How can one small protein cover exposed hydrophobic loops while also accommodating the charged helices beside them? That is the problem posed by this site on a glutaredoxin domain-containing protein from Spirochaetaceae, and the binder is a nanobody. All structures and binding outcomes here are computed, and none comes from an experiment.

Target sequence: MSYIESVDYKKVEGSKTKPALRVYALSTCAFCEKAMNFLKEHEYAYEYLFMDLIDREVKKSIKAELKEKHGSIPLFPLLVVDGEQAVSGFTEEKWRELLDIE

Starting nanobody: EVQLQASGGGFVQPGGSLRLSCAASGYTADGYAMGWFRQAPGKEREFVSAINWYRSVSTYYADSVKGRFTISRDNSKNTVYLQMNSLRAEDTATYYCAPTDIGSDDDFDGFFDYWGQGTQVTVSS

Computed backbone of the complex, before any changes:
Amino acid sequence: MSYIESVDYKKVEGSKTKPALRVYALSTCAFCEKAMNFLKEHEYAYEYLFMDLIDREVKKSIKAELKEKHGSIPLFPLLVVDGEQAVSGFTEEKWRELLDIE
Amino acid sequence: EVQLQASGGGFVQPGGSLRLSCAASGYTADGYAMGWFRQAPGKEREFVSAINWYRSVSTYYADSVKGRFTISRDNSKNTVYLQMNSLRAEDTATYYCAPTDIGSDDDFDGFFDYWGQGTQVTVSS
């Protein structure tokens, strides 16, 4: 069973339900807060997980699965789009470009 | 992108002192908890110290360094420091800095394989 599918993500409602957005974050990370506020501001639905607040062995397994699927992930937050594309770290410019926001 | 460069290592006698610096470039480091880690030859990388100031200011130390090492941060210089006093032979290692997660347990971890070059600290008589 995939550990990524065994964890309970928190869900945030938004009128823009496409693309499907998932955020891997740390509760101690200001850029993670900024990133999720950015998604909320632009009315995106998304789900998120605070990696530092889950069981240690589950965290290590999820980090390994994400690394295998998406490669090296140098910064949080990690944004995964439609379960396929991943972007590491938050800047407004990068996320505007990724999500095609003017 | 974000780059982290540790510096300030060197050779020192037992009982001596060194101050390590970790300069961030690319983006500011003040949005992350920052940590120092070390790795001696043939050993796994281990946690040394961390500082978090998001929401509240906290410092953390591995038991082996408590009372001897002090972590600090100067956000105006985008730099984290590790003051190492009363150095011992077992402190010999390559020291790395990295953004770190700080959870509810004492098992601190760096981000996914985000390790710059380290700085060598050698303590010998």

Numbering is sequential along each chain rather than by an antibody scheme, and residues are the nanobody's unless assigned to the target. Each candidate is compared with its parent, the best design so far. The first parent is the starting nanobody, which has no reliable modelled position on the target.

What do Pro99Val, Asp101Trp and Asp105Tyr do together in CDR3?

Prediction: The candidate is disfavored by the calculation. It trades two acids for aromatic rings and removes a backbone constraint, but has no dependable pose to explain the result.

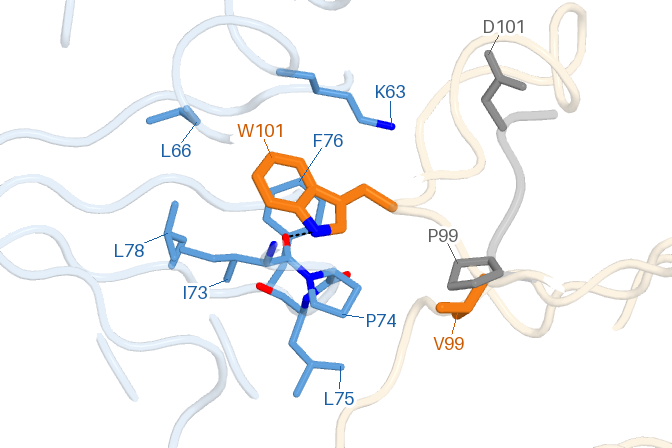
Asp101Trp and Pro99Val near target Lys63, Ile73 and Phe76, with the parent overlaid on the new pose, old side chains gray, new ones orange and target residues blue. These views use one predicted model apiece and draw its polar contacts as dashes; the text counts only contacts that most of the models share.

How does Val57Gly in CDR2 fare?

Prediction: Binding is less likely, by the model. Glycine may loosen the loop, though neither design is placed well enough to tell.

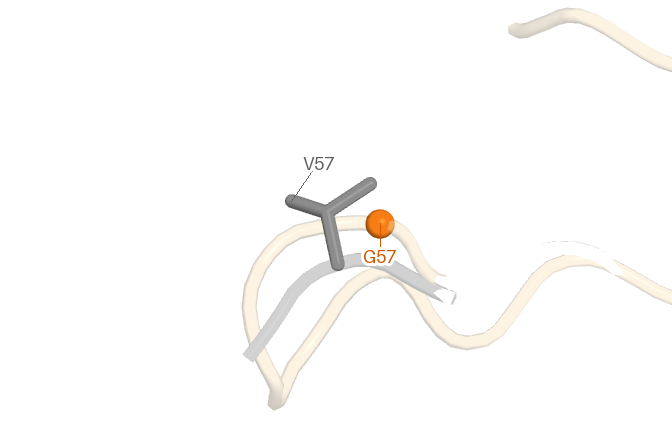
Val57Gly, with the parent overlaid on the new pose and no target residue close enough to draw.

What follows from Phe112Val in CDR3?

Prediction: The substitution is computed to be unfavorable. A ring gives way to a smaller branched group, with no trustworthy contacts to interpret.

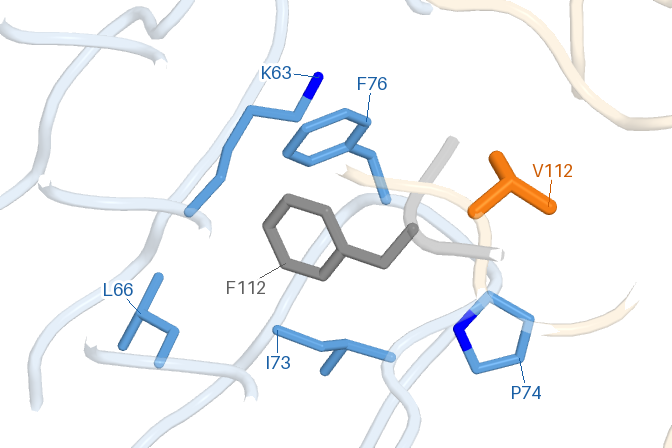
Phe112Val near target Lys63, Ile73, Pro74 and Phe76.

What about Gly31Arg in CDR1?

Prediction: The calculation disfavors it. Arginine adds bulk and positive charge, but the uncertain pose cannot show whether either is responsible.

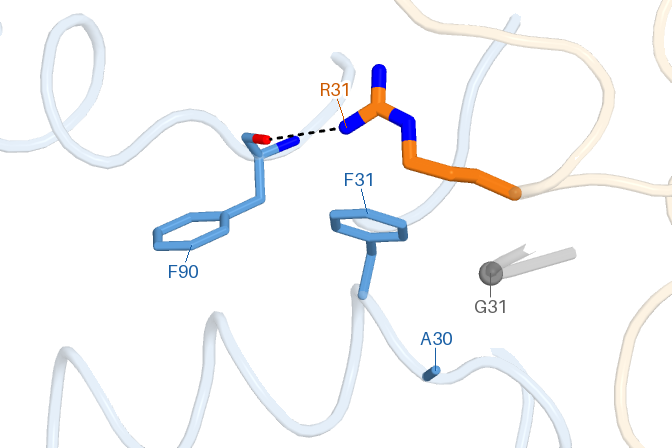
Gly31Arg near target Ala30, Phe31 and Phe90.

How does Tyr32Thr in CDR1 combine with Asp101Glu and Asp105Gly in CDR3?

Prediction: This candidate is less likely to bind, by the model. It loses a ring, lengthens one acid and removes another. Its placement stays unresolved, and the effects cannot be separated.

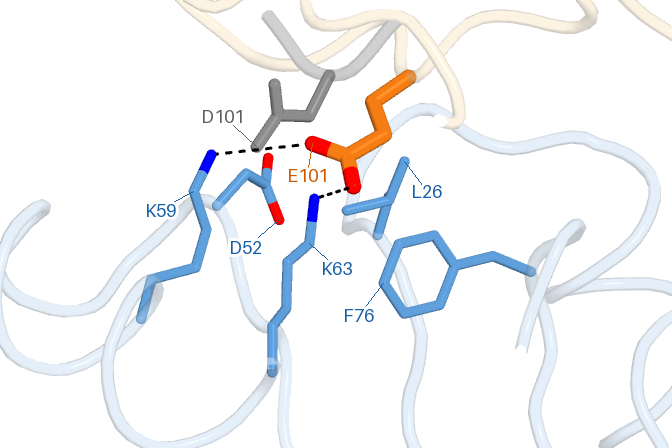
Asp101Glu near target Leu26, Lys59 and Lys63.

What happens with Tyr27Leu, Tyr54Asp and Phe112Leu, one in each CDR?

Prediction: The set is computed to be unfavorable. Three aromatic rings go at once, and no credible complex shows which loss matters.

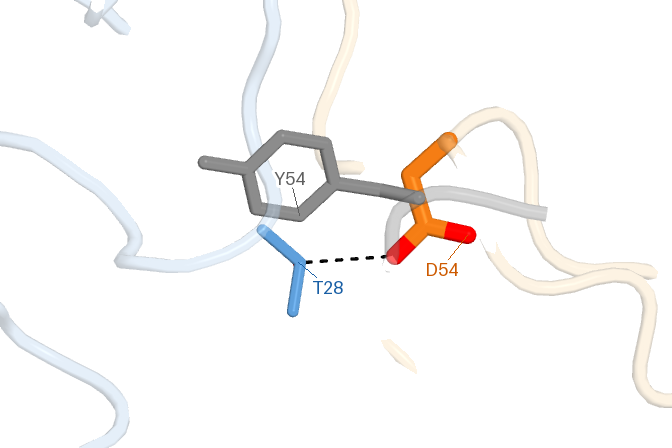
Tyr54Asp near target Thr28, with the parent overlaid on the new pose.

What is the effect of Tyr114Ala in CDR3?

Prediction: The calculation is essentially indifferent, and the starting nanobody remains the parent. Without a settled pose, this says little about the ring's value in an interface.

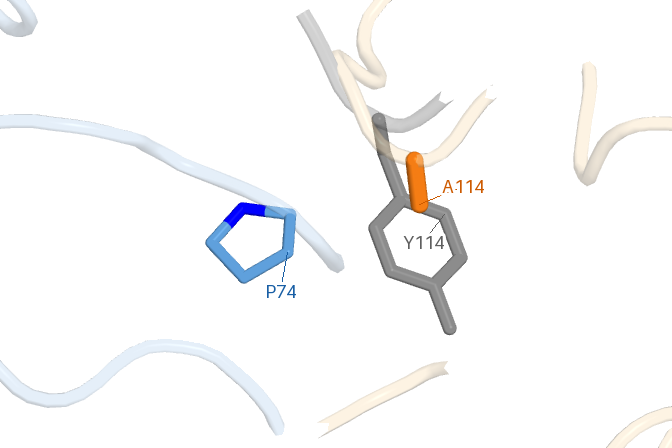
Tyr114Ala near target Pro74.

How does Tyr54Phe in CDR2 fare alongside Asp101Glu and Asp107Glu in CDR3?

Prediction: The candidate is strongly favored by the calculation and becomes the parent. A defined pose emerges, with Phe54 lying against the target stretch from Ser27 to Ala30 and against target Glu33. Glu101 forms salt bridges with target Lys59 and Lys63 and touches target Leu26 and Phe76, while Glu107 rests on target Arg56.

Glutamate's extra methylene plausibly helps it reach the basic residues, and phenylalanine has no hydroxyl to desolvate. No single substitution can take the credit, and Asp101Glu also appears in an earlier, disfavored set.

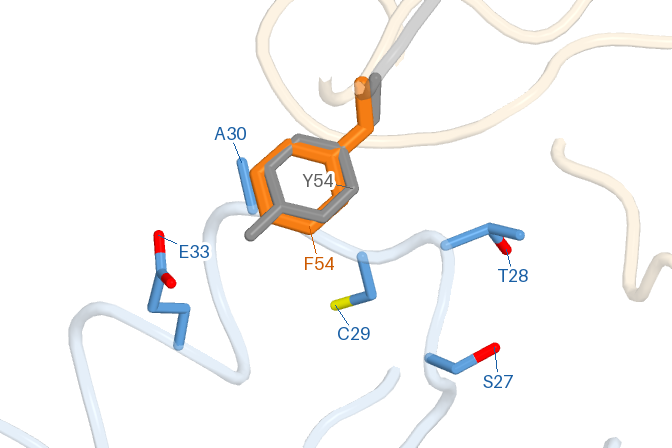
Tyr54Phe near target Ser27, Thr28, Cys29, Ala30 and Glu33.

What does Phe112Asn in CDR3 do to this parent?

Prediction: Binding becomes far less likely, by the model. The parent's Phe112 nestles against target Lys63, Ile73 and Phe76, and with asparagine the complex loses its defined pose. A small polar amide apparently cannot replace that nonpolar packing in this version of the loop.

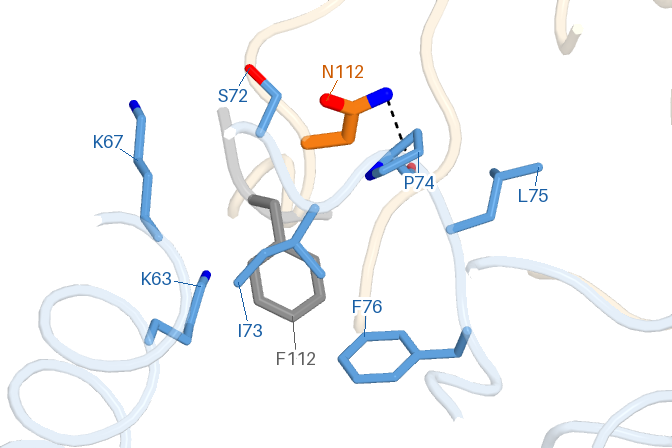
Phe112Asn near target Lys63, Ile73, Pro74 and Phe76.

What comes of Ser104Pro, Gly110Pro and Phe111Ser in CDR3?

Prediction: The trio is computed to be favorable and is carried forward. Position 104 only grazes target Asp52, before and after. Pro110 gives up glycine's backbone hydrogen bond to target Lys63. Where Phe111 presses on target Leu26, Leu75 and Phe76, Ser111 merely brushes the surface. Phe112 shifts from target Lys63 and Ile73 to target Leu75, and Glu101 leaves target Phe76.

These changes are mostly losses and do not explain the gain. The prolines may stiffen the loop in a useful shape.

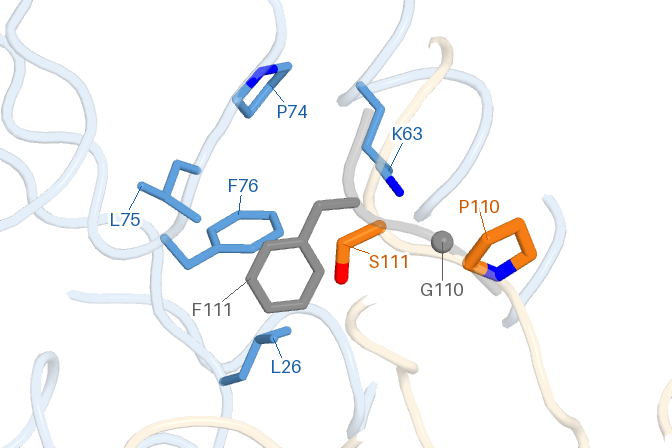
Phe111Ser and Gly110Pro near target Leu26, Lys63, Leu75 and Phe76.

How does Glu101Met in CDR3 compare?

Prediction: It is disfavored by the calculation. Methionine makes broader contact, adding target Met51, Asp52 and Phe76, but cannot form the salt bridges to target Lys59 and Lys63. Elsewhere, Ser111 gains packing against target Phe76 while Phe112 loses target Leu75. Charge pairing seems to be worth more here than extra nonpolar contact.

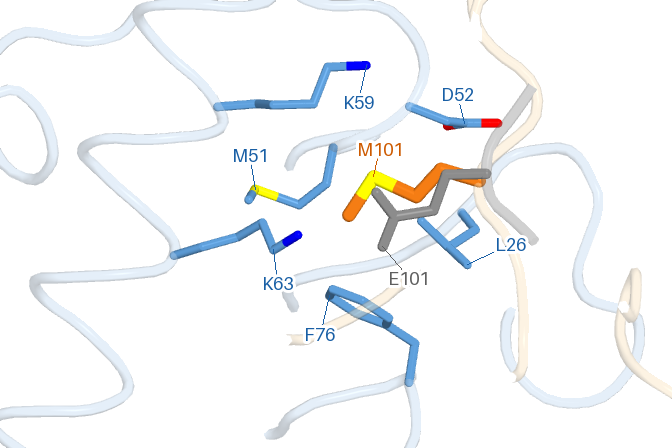
Glu101Met near target Leu26, Met51, Lys59 and Lys63.

What results from Ile102Phe, Phe112Tyr and Tyr114Phe in CDR3?

Prediction: The combination is computed to be highly unfavorable. In the parent, Ile102 skims target Asp52, Phe112 leans on target Leu75, and Tyr114 has no consistent partner. The candidate cannot be placed reliably, so crowding at 102 or an awkward hydroxyl at 112 remains conjecture.

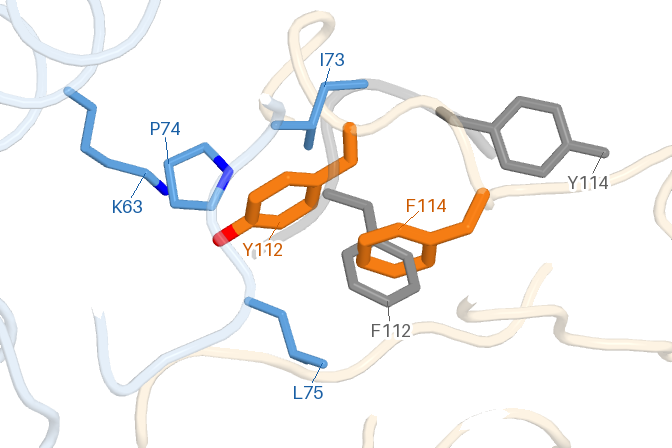
Phe112Tyr and Tyr114Phe overlaid on the parent's pose, near target Lys63, Ile73, Pro74 and Leu75.

What if Ala33Leu in CDR1 joins Glu101Gln and Phe108Tyr in CDR3?

Prediction: By the model, this candidate is much less likely to bind. The parent's Ala33 and Phe108 lightly touch target Thr28 and Arg56, respectively, whereas the candidate has no clear pose. Neutral glutamine cannot keep Glu101's salt bridges, which fits the methionine result, but added bulk at 33 or 108 could also contribute.

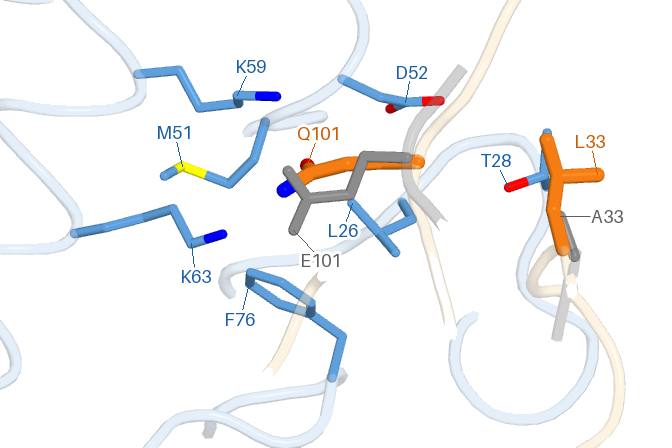
Glu101Gln and Ala33Leu overlaid on the parent's pose, near target Leu26, Thr28, Lys59 and Lys63.

What does Asp106Gly in CDR3 do?

Prediction: It is computed to be roughly neutral, and the parent stays. Neither residue holds a steady contact with the target, which probably explains why this acid is dispensable.

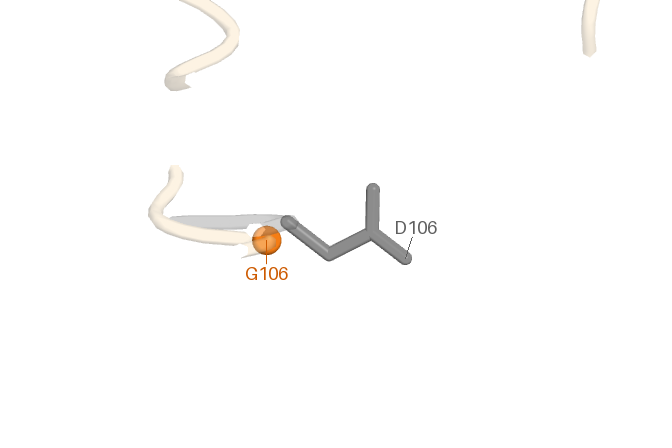
Asp106Gly, with no target residue close enough to draw.

How does Phe112Asn fare in the current parent?

Prediction: The calculation favors it, and it is kept. Position 112 exchanges packing against target Leu75 for contact with target Pro74 and a hydrogen bond to that residue's backbone. Ser111 also settles against target Phe76.

The same substitution is strongly disfavored before Ser104Pro, Gly110Pro and Phe111Ser arrive. With the ring already moved from its earlier seat, there is probably less packing to lose, and an amide can donate a hydrogen bond that phenylalanine's side chain cannot.

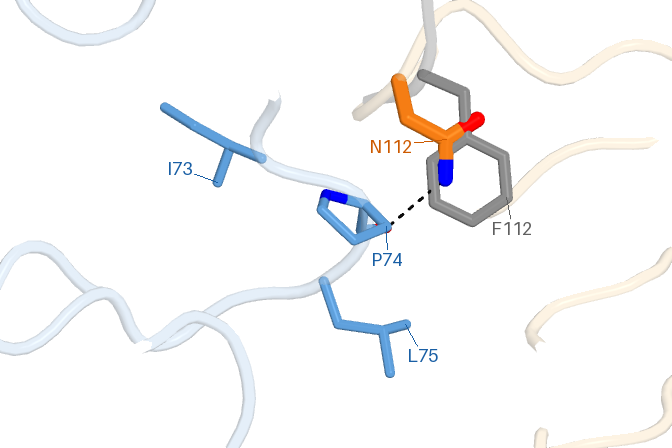
Phe112Asn near target Ile73, Pro74 and Leu75.

What do Thr28Pro in CDR1, Phe54Tyr in CDR2 and Asn112Phe in CDR3 do together?

Prediction: They make binding less likely, by the model. Position 28 keeps its contact with target Phe31, and Tyr54 keeps the ring's packing while adding a hydrogen bond to target Glu33. Phe112 returns to target Leu75 at the cost of the bond to target Pro74, and Ser111 loses its hold on target Lys63 and Phe76. The CDR3 losses may outweigh the new bond, although the substitutions are not separated here.

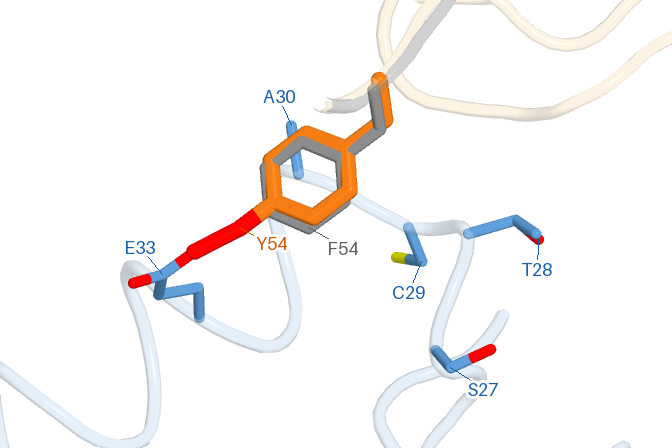
Phe54Tyr near target Thr28, Cys29, Ala30 and Glu33.

The best design overall carries Tyr54Phe, Asp101Glu, Ser104Pro, Asp107Glu, Gly110Pro, Phe111Ser and Phe112Asn. The calculation strongly favors it over the start, with moderate confidence in its interface.

Its sequence: EVQLQASGGGFVQPGGSLRLSCAASGYTADGYAMGWFRQAPGKEREFVSAINWFRSVSTYYADSVKGRFTISRDNSKNTVYLQMNSLRAEDTATYYCAPTEIGPDDEFDPSNDYWGQGTQVTVSS

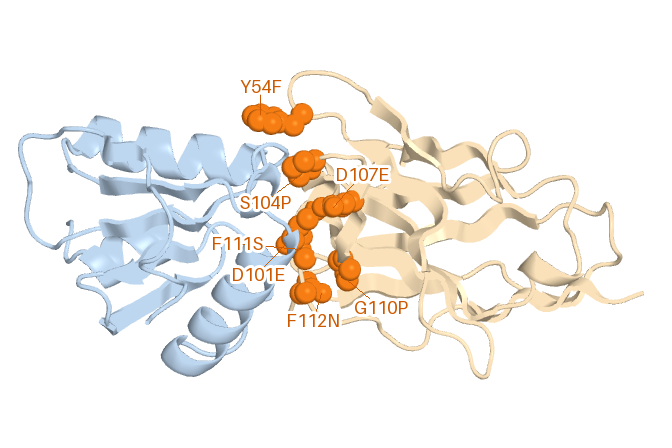
The whole final complex, with the target pale blue, the binder pale orange and side chains that differ from the start as orange spheres.

For this target, the predictions favor aromatic rings over the nonpolar surface and acids beside the basic residues. Phe54 covers target Thr28 to Ala30, Tyr32 meets target Cys29, Phe31 and Leu75, and Tyr27 also touches that leucine. Glu101 pairs with target Lys59 and Lys63, and Glu107 lies against target Arg56. Further salt bridges, untested by substitution, link Asp109 to target Arg56 and Lys59, Asp113 to target Lys67, and Arg55 to target Glu33.

At 112, the preference depends on the loop: phenylalanine while Ser104, Gly110 and Phe111 remain, but asparagine bonded to the backbone of target Pro74 once Pro104, Pro110 and Ser111 replace them. The predictions argue against removing the charge at 101, treating more contact as an improvement in itself, and assuming that a substitution behaves the same way after its neighbors change.